# Supplementary Note: Substitutions in a Nanobody Against a Helix-Turn-Helix Type 11 Domain-Containing Protein

The surface covered by this nanobody lies on a helix-turn-helix type 11 domain-containing protein, a type of fold often found in DNA-binding proteins. It combines the first few residues of the chain, one face of an early helix with the loop that follows it, and a second loop further along.

Target sequence: MDLKGNDKRIYSLIGVGIEKAITARHIAQQTNLDKRTVRECVRRLIIKHKIPIIGNRKGNHKGYFIPANHSELMAGIGALEKQIEEEKKRLEVLLEAEV

Starting nanobody sequence: QVQLQESGGGLVQAGGSLTLSCAVSGLTSSVFVMGWFRQAPGKEREFVAAIDLLVGSTYYTDSVKGRFTISRDNAKNTVFLQMNSLKPEDTAVYYCAAATRPVKEPPNRLGMYKYWGQGTQVTVSS

The two are predicted to dock like this:
């Protein structure tokens, strides 16, 4: 299904390769949208439209990009798996809490 | 894994029209671009037309612009190539192709496409 509205505008700004990573802030500035709307659109691009967008939070190339090769894809998968495991640890503490 | 099947080829007189179809099956949610290529005897396979399924953009090689139209039917997972004003030089085997990675450039190179159909013959007589 074709991309429409803000999803299409935001997709056009997300480049291929980590060196072209673009932050939510930069996307928000270029589209005149708030960051929450940008993140909602990116989530939809990934989940609904199956576009392999990586969000890099560290280093010199922060922001969203589409992996240019398998190495970038695997690095993004590894970073996401680590983040998920850390969040699971936080959830386990809460599940065992007494109130 | 994606499977492609072309149909609609045949013999037609110059000036005539044909519609090619490409049925797409398998893991269709991973297909981002559909293209048509053709190969005449003794020549290399060449780009004809493509449609980016995410943004709806269409692309054509210069020799077919204004004569050929690529389109799709999302409900049926089918891509079409309407060929009008056919010329003898359009005679070729036509191949449907699918790209499984989003592209940010004109999708006119063979290496961009992972899956290919078996081809359908189009013959244009003078």
């Amino acid at each position: 299904m074709d991309l429409k509205g803000n999803d299409k505008r935001i997709y056009s700004l997300i480049g291929v390769g980590i060196e072209k990573a673009i932050t939510a802030r930069h996307i928000a500035q270029q589209t005149n949208l708030d960051k929450r709307t940008v993140r909602e659109c990116v989530r939809r691009l990934i989940i609904k439209h199956k576009i392999p967008i990586i969000g890099n939070r560290k280093g010199n190339h922060k922001g969203y990009f589409i992996p240019a090769n398998h190495s970038e894809l695997m690095a993004g998968i590894g970073a996401l798996e680590k983040q998920i495991e850390e969040e699971k640890k936080r959830l386990e503490v809460l599940l065992e809490a007494e109130v | 894994q994606v499977q492609l099947q072309e149909s609609g080829g045949g013999l037609v007189q110059a000036g005539g029209s044909l519609t090619l179809s490409c049925a797409v099956s398998g893991l269709t949610s991973s297909v981002f671009v559909m293209g048509w290529f053709r190969q005449a005897p003794g020549k290399e396979r060449e780009f004809v037309a493509a449609i980016d399924l995410l943004v709806g953009s269409t692309y054509y090689t210069d020799s077919v612009k204004g004569r050929f139209t690529i389109s799709r039917d999302n409900a049926k997972n089918t891509v079409f190539l309407q060929m009008n004003s056919l010329k003898p030089e359009d005679t070729a085997v036509y191949y449907c192709a699918a790209a499984t990675r989003p592209v940010k450039e004109p999708p006119n190179r063979l290496g961009m496409y992972k899956y290919w159909g078996q081809g359908t013959q189009v013959t244009v007589s003078s």

Residues are numbered sequentially along each chain as shown, not by an antibody scheme. All structures and outcomes in this note were computed by models; none was measured in the laboratory.

In the starting complex, binder Phe32 (CDR1) packed against target Lys50 and Ile51. In CDR2, Leu54 packed on target Leu3, Tyr11 and Ile51 and shared a backbone-to-backbone hydrogen bond with Leu3, while Val55 packed on Tyr11. Framework Arg72 formed a salt bridge with target Asp2. In CDR3, Pro102 packed on target Pro52, and the Lys104 side chain packed on Tyr11 and Val16 and hydrogen-bonded to the backbone of Tyr11 and Ile14.

Each mutant was built from the reference, meaning the best design so far, and replaced it only if predicted to bind better.

## 1. Arginine in place of Leu53, valine in place of Lys104

When arginine in place of Leu53 and valine in place of Lys104 were modeled together, the complex with the target was predicted to be strongly destabilized. The starting design remained the reference. Leu53 in CDR2 had only grazed target Met1 and Asp2, whereas Lys104 was well engaged with Tyr11, Ile14 and Val16. The mutant's placement was too uncertain to read new contacts. A likely contributor was the loss of the lysine's hydrogen bonds, which a valine side chain cannot make, but the two substitutions were not separated.

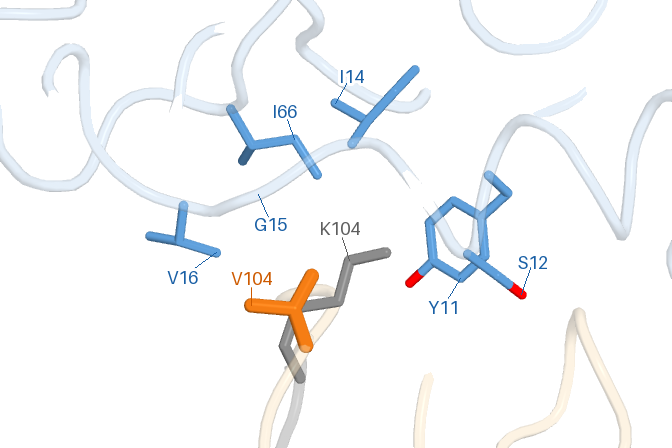
Close-up of valine in place of Lys104, with the old side chain in gray, the new one in orange and target residues, including Tyr11, Ile14 and Val16, in blue. Throughout, dashed lines are the polar contacts of just the one model drawn; the description keeps to bonds found in a majority of the models.

## 2. Asparagine in place of Leu54

Introducing asparagine in place of Leu54 gave a large predicted decline in binding, and the reference was unchanged. In the reference, this CDR2 leucine packed on target Leu3, Tyr11 and Ile51, and its backbone was hydrogen-bonded to that of Leu3. No dependable pose was obtained for the asparagine, so the fate of those contacts is unknown. The polar side chain was probably a poor match for a largely greasy patch.

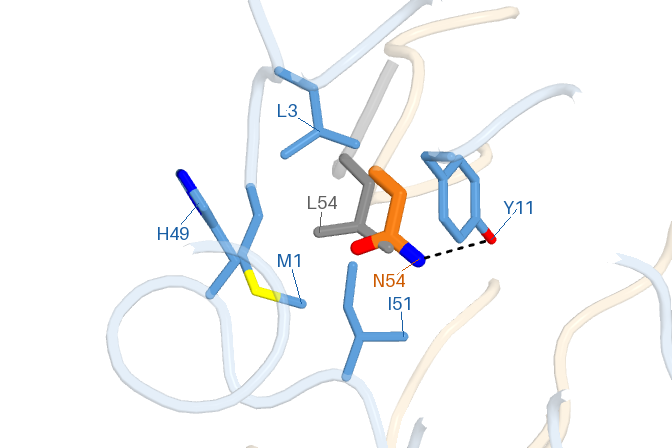
Close-up of asparagine in place of Leu54, with target residues Met1, Leu3, Tyr11, His49 and Ile51.

## 3. Methionine in place of Val55

Probably, methionine in place of Val55 left the binder binding the target more tightly; the predicted gain was clear, and this mutant became the new reference. Val55, also in CDR2, had packed on target Tyr11 alone. Methionine kept that contact and added packing on Lys8. Its longer side chain plausibly accounts for the wider reach along the target helix.

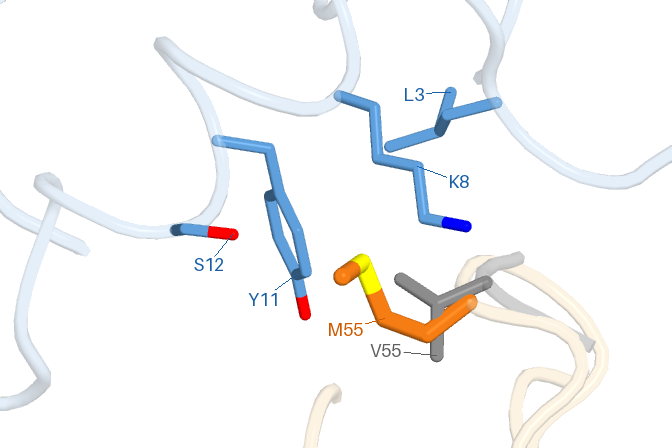
Close-up of methionine in place of Val55, with target residues Leu3, Lys8, Tyr11 and Ser12.

## 4. Tyrosine in place of Phe32, phenylalanine in place of Leu53

What happened to predicted binding with tyrosine in place of Phe32 and phenylalanine in place of Leu53 was that it went down. The Met55 design stayed the reference. Phe32 had packed on target Lys50 and Ile51; the tyrosine side chain instead hydrogen-bonded to the backbone of Lys50. At position 53, a light touch on Met1 and Asp2 gave way to a backbone-to-backbone hydrogen bond with Asp2. The new hydrogen bonds evidently did not compensate in the prediction, perhaps because tyrosine's polar hydroxyl suited this site less well than plain packing did. The share of each substitution is unknown.

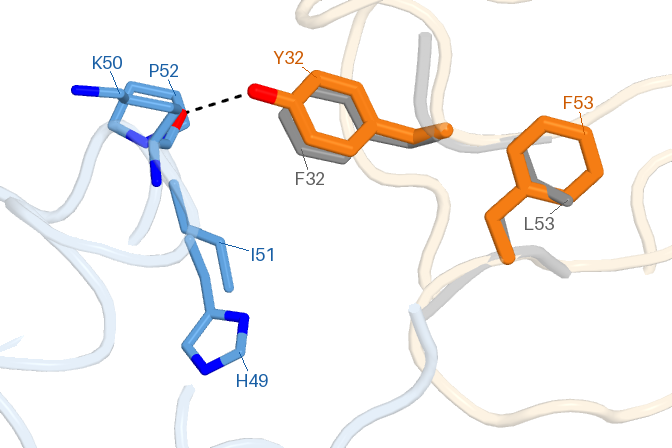
Close-up of tyrosine in place of Phe32 and phenylalanine in place of Leu53, with target residues His49, Lys50, Ile51 and Pro52.

## 5. Leucine in place of Phe32, glycine in place of Val103

Following leucine in place of Phe32 and glycine in place of Val103, this binder was predicted to bind the target much more weakly, and the reference was kept. Phe32 packed on target Lys50 and Ile51, while Val103 in CDR3 made only slight contact with Tyr11. Neither new residue could be placed reliably. Leucine is greasy but lacks the aromatic ring, which may have mattered at position 32; the glycine could equally have contributed.

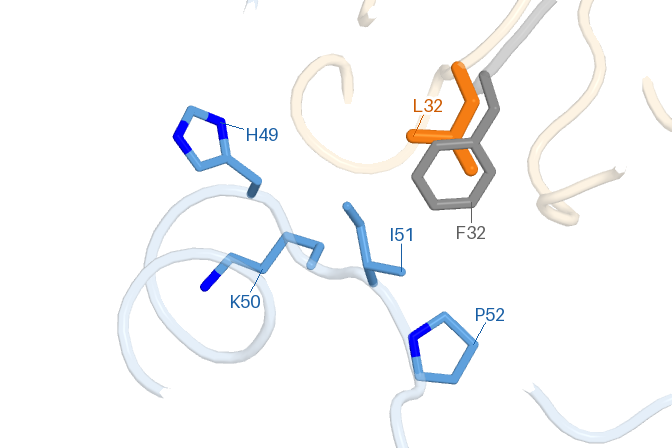
Close-up of leucine in place of Phe32, with target residues His49, Lys50, Ile51 and Pro52.

## 6. Isoleucine in place of Ala99

When isoleucine in place of Ala99 was modeled, predicted binding was essentially unaffected, so the reference did not change. Position 99 sits in CDR3 and had no lasting contact with the target, either as alanine or as isoleucine. Elsewhere, Phe32 lost its packing on target Lys50, with no appreciable predicted cost. A residue this remote from the target would be expected to have little direct influence.

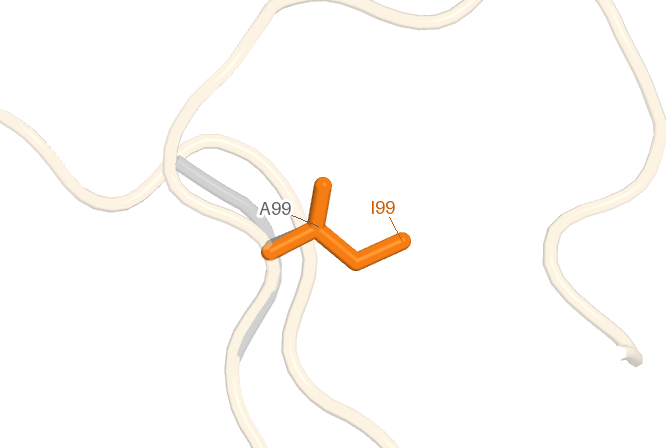
Close-up of isoleucine in place of Ala99, where no target residue is close enough to be drawn.

## 7. Phenylalanine in place of Leu53, isoleucine in place of Arg101

Introducing phenylalanine in place of Leu53 and isoleucine in place of Arg101 brought no real shift in predicted binding, and the reference stood. Phenylalanine brushed target Met1 and Asp2 much as leucine had. In CDR3, Arg101 had grazed Ala68, and isoleucine grazed Ile66 and Pro67 instead. Away from the substituted positions, Pro102 gained packing on Tyr11, while Arg72 lost its salt bridge with Asp2. These changes may have offset one another.

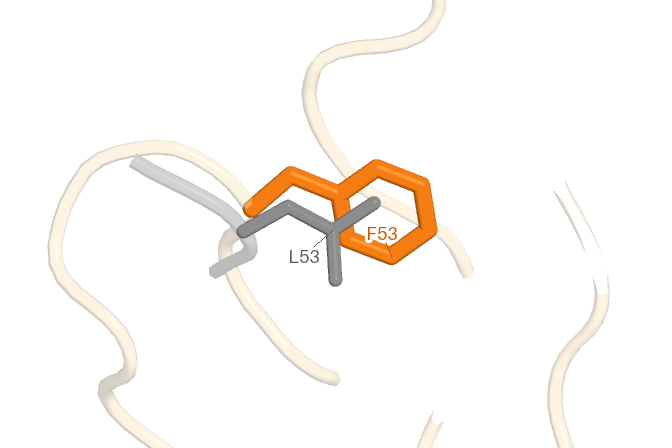
Close-up of phenylalanine in place of Leu53, where no target residue is close enough to be drawn.

## 8. Glycine in place of Ser29, aspartate in place of Phe32, serine in place of Pro102

Probably, glycine in place of Ser29, aspartate in place of Phe32 and serine in place of Pro102 left the binder binding the target far less tightly, and the reference was retained. In the reference, Ser29 lightly touched target Lys50, Phe32 packed on Lys50 and Ile51, and Pro102 packed on Pro52 and Ile66. The mutant gave no trustworthy arrangement to compare. Two greasy contact residues had become polar or charged, a likely handicap against Ile51, Pro52 and Ile66, though the three effects cannot be divided.

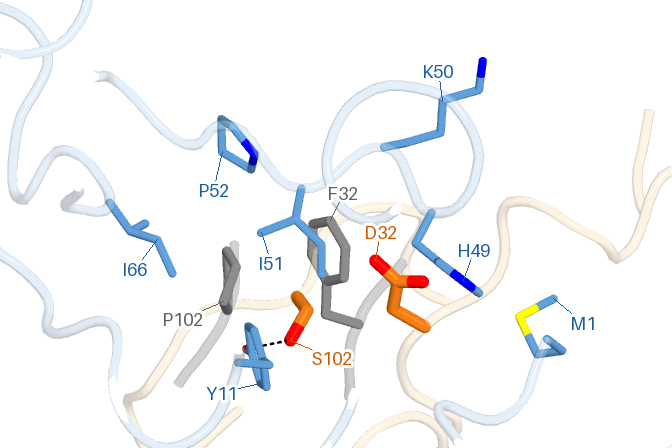
Close-up of serine in place of Pro102 and aspartate in place of Phe32, with target residues including Lys50, Ile51, Pro52 and Ile66.

## 9. Alanine in place of Leu53, alanine in place of Met55, isoleucine in place of Val103

What happened to predicted binding with alanine in place of both Leu53 and Met55, and isoleucine in place of Val103, was that it went down sharply. The reference was kept. Met55 packed on target Lys8 and Tyr11, whereas Leu53 and Val103 made only marginal contacts, with Met1 and Asp2 and with Tyr11 respectively. The new contacts could not be resolved. Alanine is probably too short to replace methionine's packing, but this triple mutant does not isolate that effect.

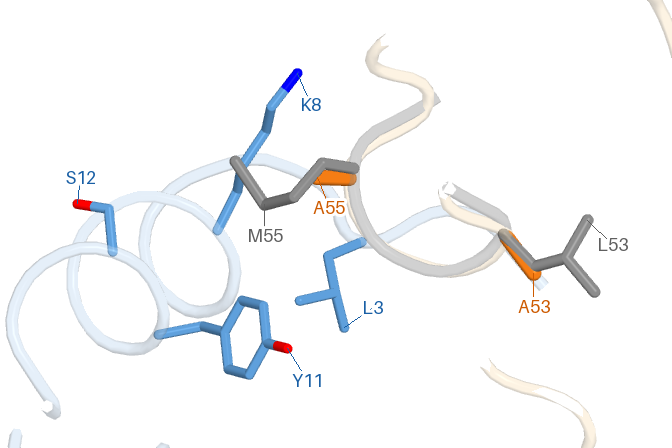
Close-up of alanine in place of Met55 and of Leu53, with target residues Leu3, Lys8, Tyr11 and Ser12.

## 10. Phenylalanine in place of Val103

Following phenylalanine in place of Val103, this binder was predicted to bind the target more weakly, and the reference was unchanged. Valine at this CDR3 position had only skimmed target Tyr11, and phenylalanine did the same. The contacts therefore do not explain the decline.

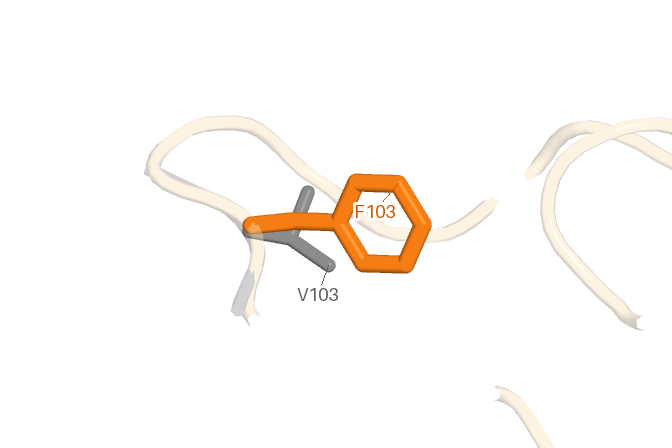
Close-up of phenylalanine in place of Val103, where no target residue is close enough to be drawn.

## 11. Alanine in place of Phe32, glutamate in place of Pro102

When alanine in place of Phe32 and glutamate in place of Pro102 were modeled, the complex with the target was predicted to be greatly destabilized, and the reference remained in place. The pair replaced packing on target Lys50 and Ile51 at one end and on Pro52 and Ile66 at the other. No credible pose showed what followed. The probable difficulty was the loss of greasy surface at both sites, with a negative charge added at one; neither substitution can be blamed alone.

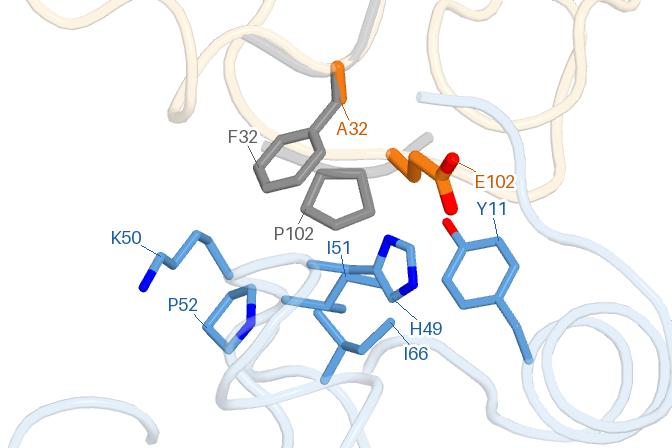
Close-up of glutamate in place of Pro102 and alanine in place of Phe32, laid onto the earlier design's pose, with target residues including Lys50, Ile51, Pro52 and Ile66.

## 12. Valine in place of Phe32, tyrosine in place of Leu54

Introducing valine in place of Phe32 and tyrosine in place of Leu54 yielded a large decline in predicted binding, so the reference was not replaced. Phe32 packed on target Lys50 and Ile51. Leu54 packed on Leu3, Tyr11 and Ile51 and held a backbone-to-backbone hydrogen bond with Leu3. The mutant's contacts could not be determined with any assurance. Both changes altered side-chain size at well-packed positions, which may have disturbed the fit, but their effects remain entangled.

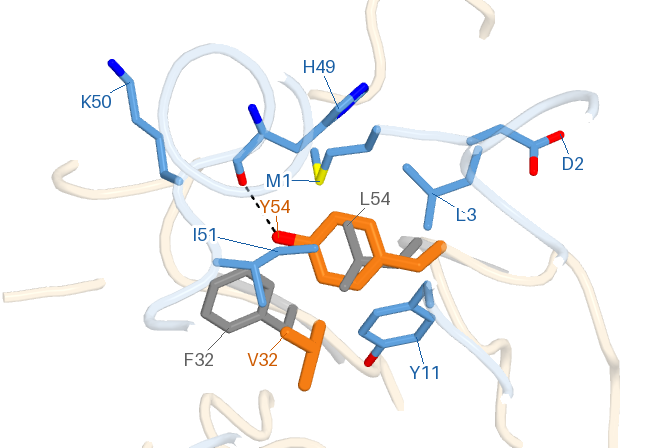
Close-up of tyrosine in place of Leu54 and valine in place of Phe32, with target residues including Leu3, Tyr11, Lys50 and Ile51.

## 13. Threonine in place of Ser30

Probably, threonine in place of Ser30 left the binder binding the target just as tightly; the predicted difference was negligible, and the reference was kept. Position 30, in CDR1, had no persistent contact with the target before or after the substitution. Serine and threonine are also both small and carry a hydroxyl, so a minimal effect is unsurprising.

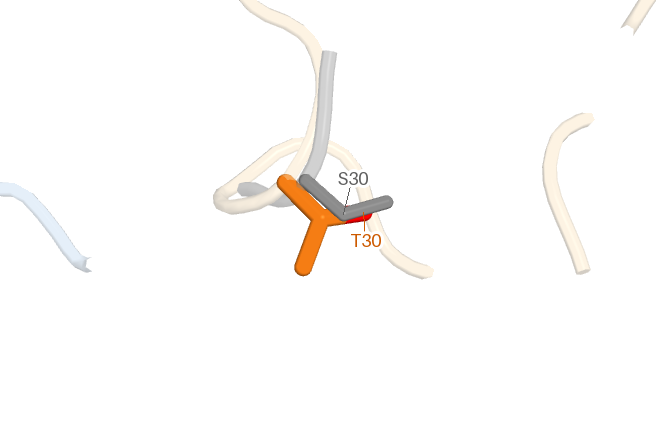
Close-up of threonine in place of Ser30, where no target residue is close enough to be drawn.

## 14. Isoleucine in place of Met55, aspartate in place of Glu105

What happened to predicted binding with isoleucine in place of Met55 and aspartate in place of Glu105 was that it went down by a large margin. The reference was unchanged. Met55 packed on target Lys8 and Tyr11, while Glu105 in CDR3 had no stable contact with the target. The model offered no secure placement for the mutant. Isoleucine is greasy but shorter than methionine, so reduced reach is a plausible factor; a contribution from position 105 cannot be excluded.

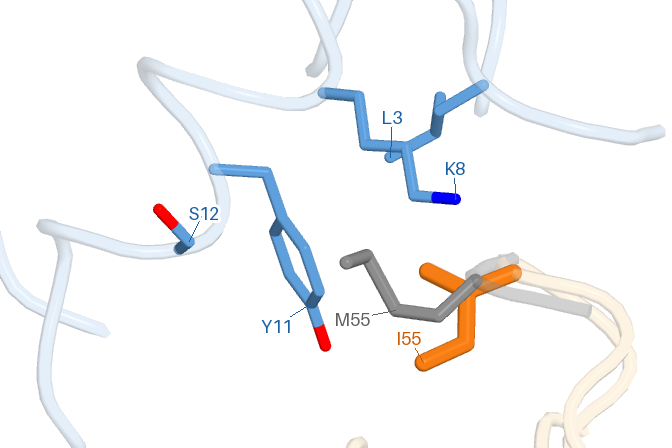
Close-up of isoleucine in place of Met55, with target residues Leu3, Lys8, Tyr11 and Ser12.

## 15. Tyrosine in place of Leu53, isoleucine in place of Met55, glutamate in place of Gly56

Following tyrosine in place of Leu53, isoleucine in place of Met55 and glutamate in place of Gly56, this binder was predicted to bind the target far more weakly, and the reference was retained. All three positions lie side by side in CDR2. Met55 supplied packing on target Lys8 and Tyr11, Leu53 lightly met Met1 and Asp2, and Gly56 just reached Asp2. The altered loop could not be positioned reliably. Glutamate near Asp2 would bring two negative charges together, one possible cause among three.

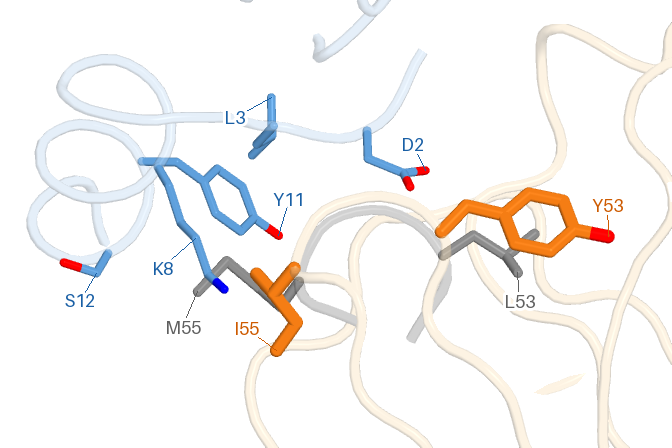
Close-up of isoleucine in place of Met55 and tyrosine in place of Leu53, with target residues Asp2, Leu3, Lys8, Tyr11 and Ser12.

## 16. Arginine in place of Leu53, tryptophan in place of Pro102

When arginine in place of Leu53 and tryptophan in place of Pro102 were modeled, the complex with the target was predicted to be heavily destabilized. The reference was kept. Pro102 packed on target Pro52 and Ile66, and Leu53 made slight contact with Met1 and Asp2. What replaced those contacts is uncertain. Tryptophan is greasy but much larger than proline, so it may not have fitted the same space; arginine at position 53 may also have contributed.

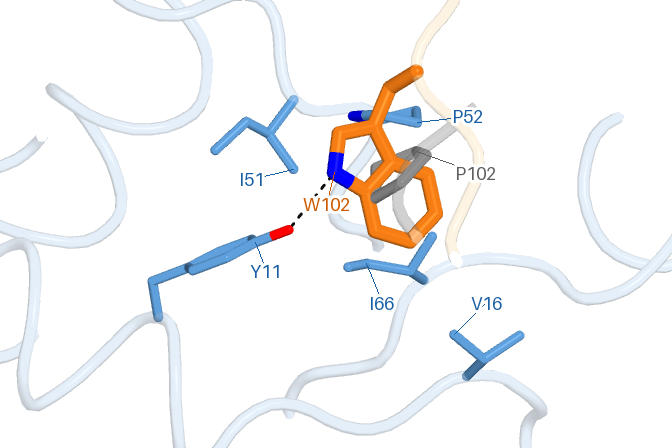
Close-up of tryptophan in place of Pro102, with target residues Tyr11, Val16, Ile51, Pro52 and Ile66.

## 17. Arginine in place of Ser29, leucine in place of Phe32

Introducing arginine in place of Ser29 and leucine in place of Phe32 produced a marked decline in predicted binding, leaving the reference as it was. Ser29 had lightly touched target Lys50, and Phe32 had packed on Lys50 and Ile51. The new side chains had no dependable positions. Arginine and Lys50 are both positively charged, so repulsion may have played a part alongside the loss of the aromatic ring.

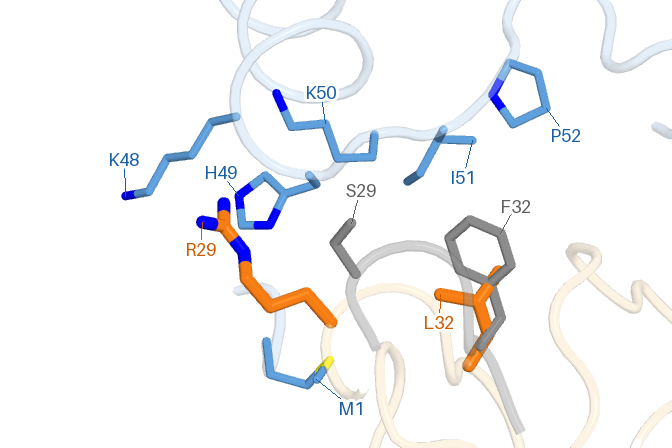
Close-up of leucine in place of Phe32 and arginine in place of Ser29, with target residues including Lys48, Lys50 and Ile51.

## 18. Proline in place of Leu54, lysine in place of Pro106

Probably, proline in place of Leu54 and lysine in place of Pro106 left the binder binding the target much more tightly. Both substitutions were carried forward in a new reference. Proline kept the packing on target Leu3 and Tyr11 and the backbone-to-backbone hydrogen bond with Leu3, gained packing on Met1 and gave up Ile51. Nearby, Phe32 exchanged Lys50 for Met1, Met55 added Ser12, and the Arg72 side chain hydrogen-bonded to the backbone of Met1. Position 106, in CDR3, had no steady target contact before or after. Proline's compact, nonpolar side chain plausibly suited this patch, but the pair was never separated.

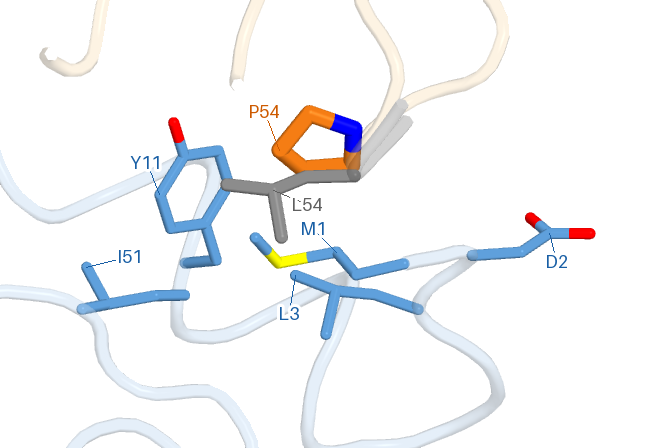
Close-up of proline in place of Leu54, with target residues Met1, Asp2, Leu3, Tyr11 and Ile51.

## 19. Threonine in place of Ser29, threonine in place of Ser30, isoleucine in place of Ala99

What happened to predicted binding with threonine in place of both Ser29 and Ser30, and isoleucine in place of Ala99, was that it went up, and all three substitutions entered the reference. Position 30 lightly touched target Met1, His49 and Lys50 both before and after, while positions 29 and 99 had no lasting contact in either state. The contacts do not account for the gain. Threonine at position 30 and isoleucine at position 99 had each been neutral alone in the earlier reference, so the benefit cannot be assigned to any one substitution.

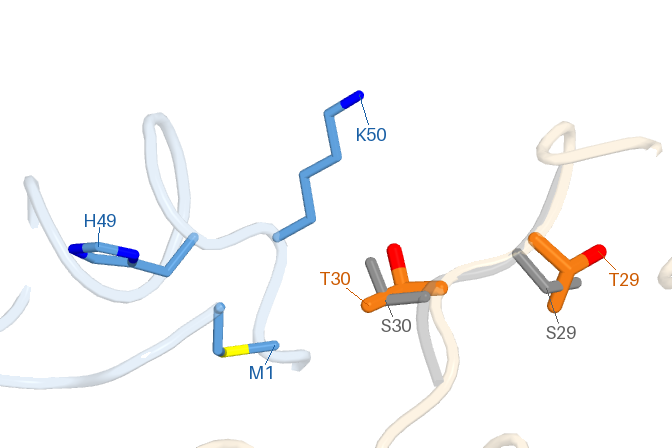
Close-up of threonine in place of Ser30 and of Ser29, with target residues Met1, His49 and Lys50.

## The overall best design

The last reference was the best design overall, with a large predicted improvement over the starting nanobody. It carried Thr29, Thr30, Pro54, Met55, Ile99 and Lys106.

Final nanobody sequence: QVQLQESGGGLVQAGGSLTLSCAVSGLTTTVFVMGWFRQAPGKEREFVAAIDLPMGSTYYTDSVKGRFTISRDNAKNTVFLQMNSLKPEDTAVYYCAAITRPVKEKPNRLGMYKYWGQGTQVTVSS

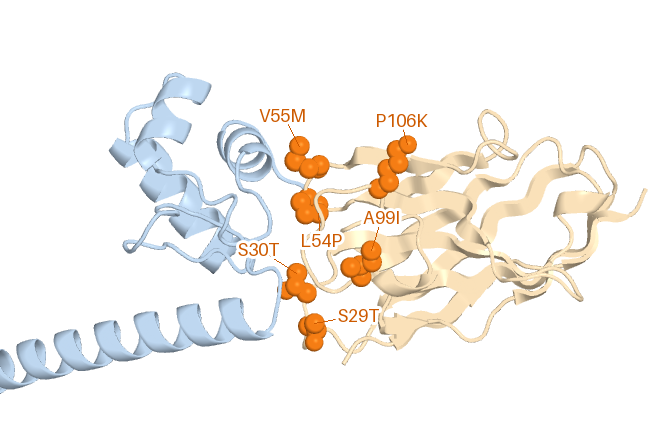
The whole final complex, with the target in pale blue, the binder in pale orange and the side chains that differ from the start shown as orange spheres.

## What this target wants from a binder

The predictions favored a greasy CDR2 contact flanked by a few well-placed polar ones. At position 54, compact proline, packing on target Met1, Leu3 and Tyr11, appeared in the mutant with the largest gain, though alongside lysine at position 106. Asparagine alone was strongly disfavored there. At position 55, methionine was favored over valine on direct evidence, and in the final model it packed on Lys8, Tyr11 and Ser12, with its backbone hydrogen-bonded to Lys8. Alanine and isoleucine appeared there only in weaker combinations.

Position 32 seems to call for phenylalanine, which finally packed on Met1 and Ile51. Every replacement tried there came with a predicted decline, but always beside another substitution. The same caution applies to Pro102, which packed on Pro52 and Ile66: serine, glutamate and tryptophan all appeared in much weaker mutants.

Two positive side chains anchored the edges of the modeled interface. Lys104 packed on Tyr11 and Val16 and hydrogen-bonded to the backbone of Tyr11 and Ile14; its one replacement, valine, came in a much weaker pair. Arg72 engaged Asp2 and the backbone of Met1, but was never varied, so its importance is inferred from contacts alone.

The predictions advise against polar replacements at position 54 and, more tentatively, against extra negative charge near Asp2 or positive charge near Lys50. Phenylalanine at position 103 was also disfavored, for reasons the contacts do not show. Small changes at positions 29, 30 and 99 may help in combination, but their individual value in the final design remains open.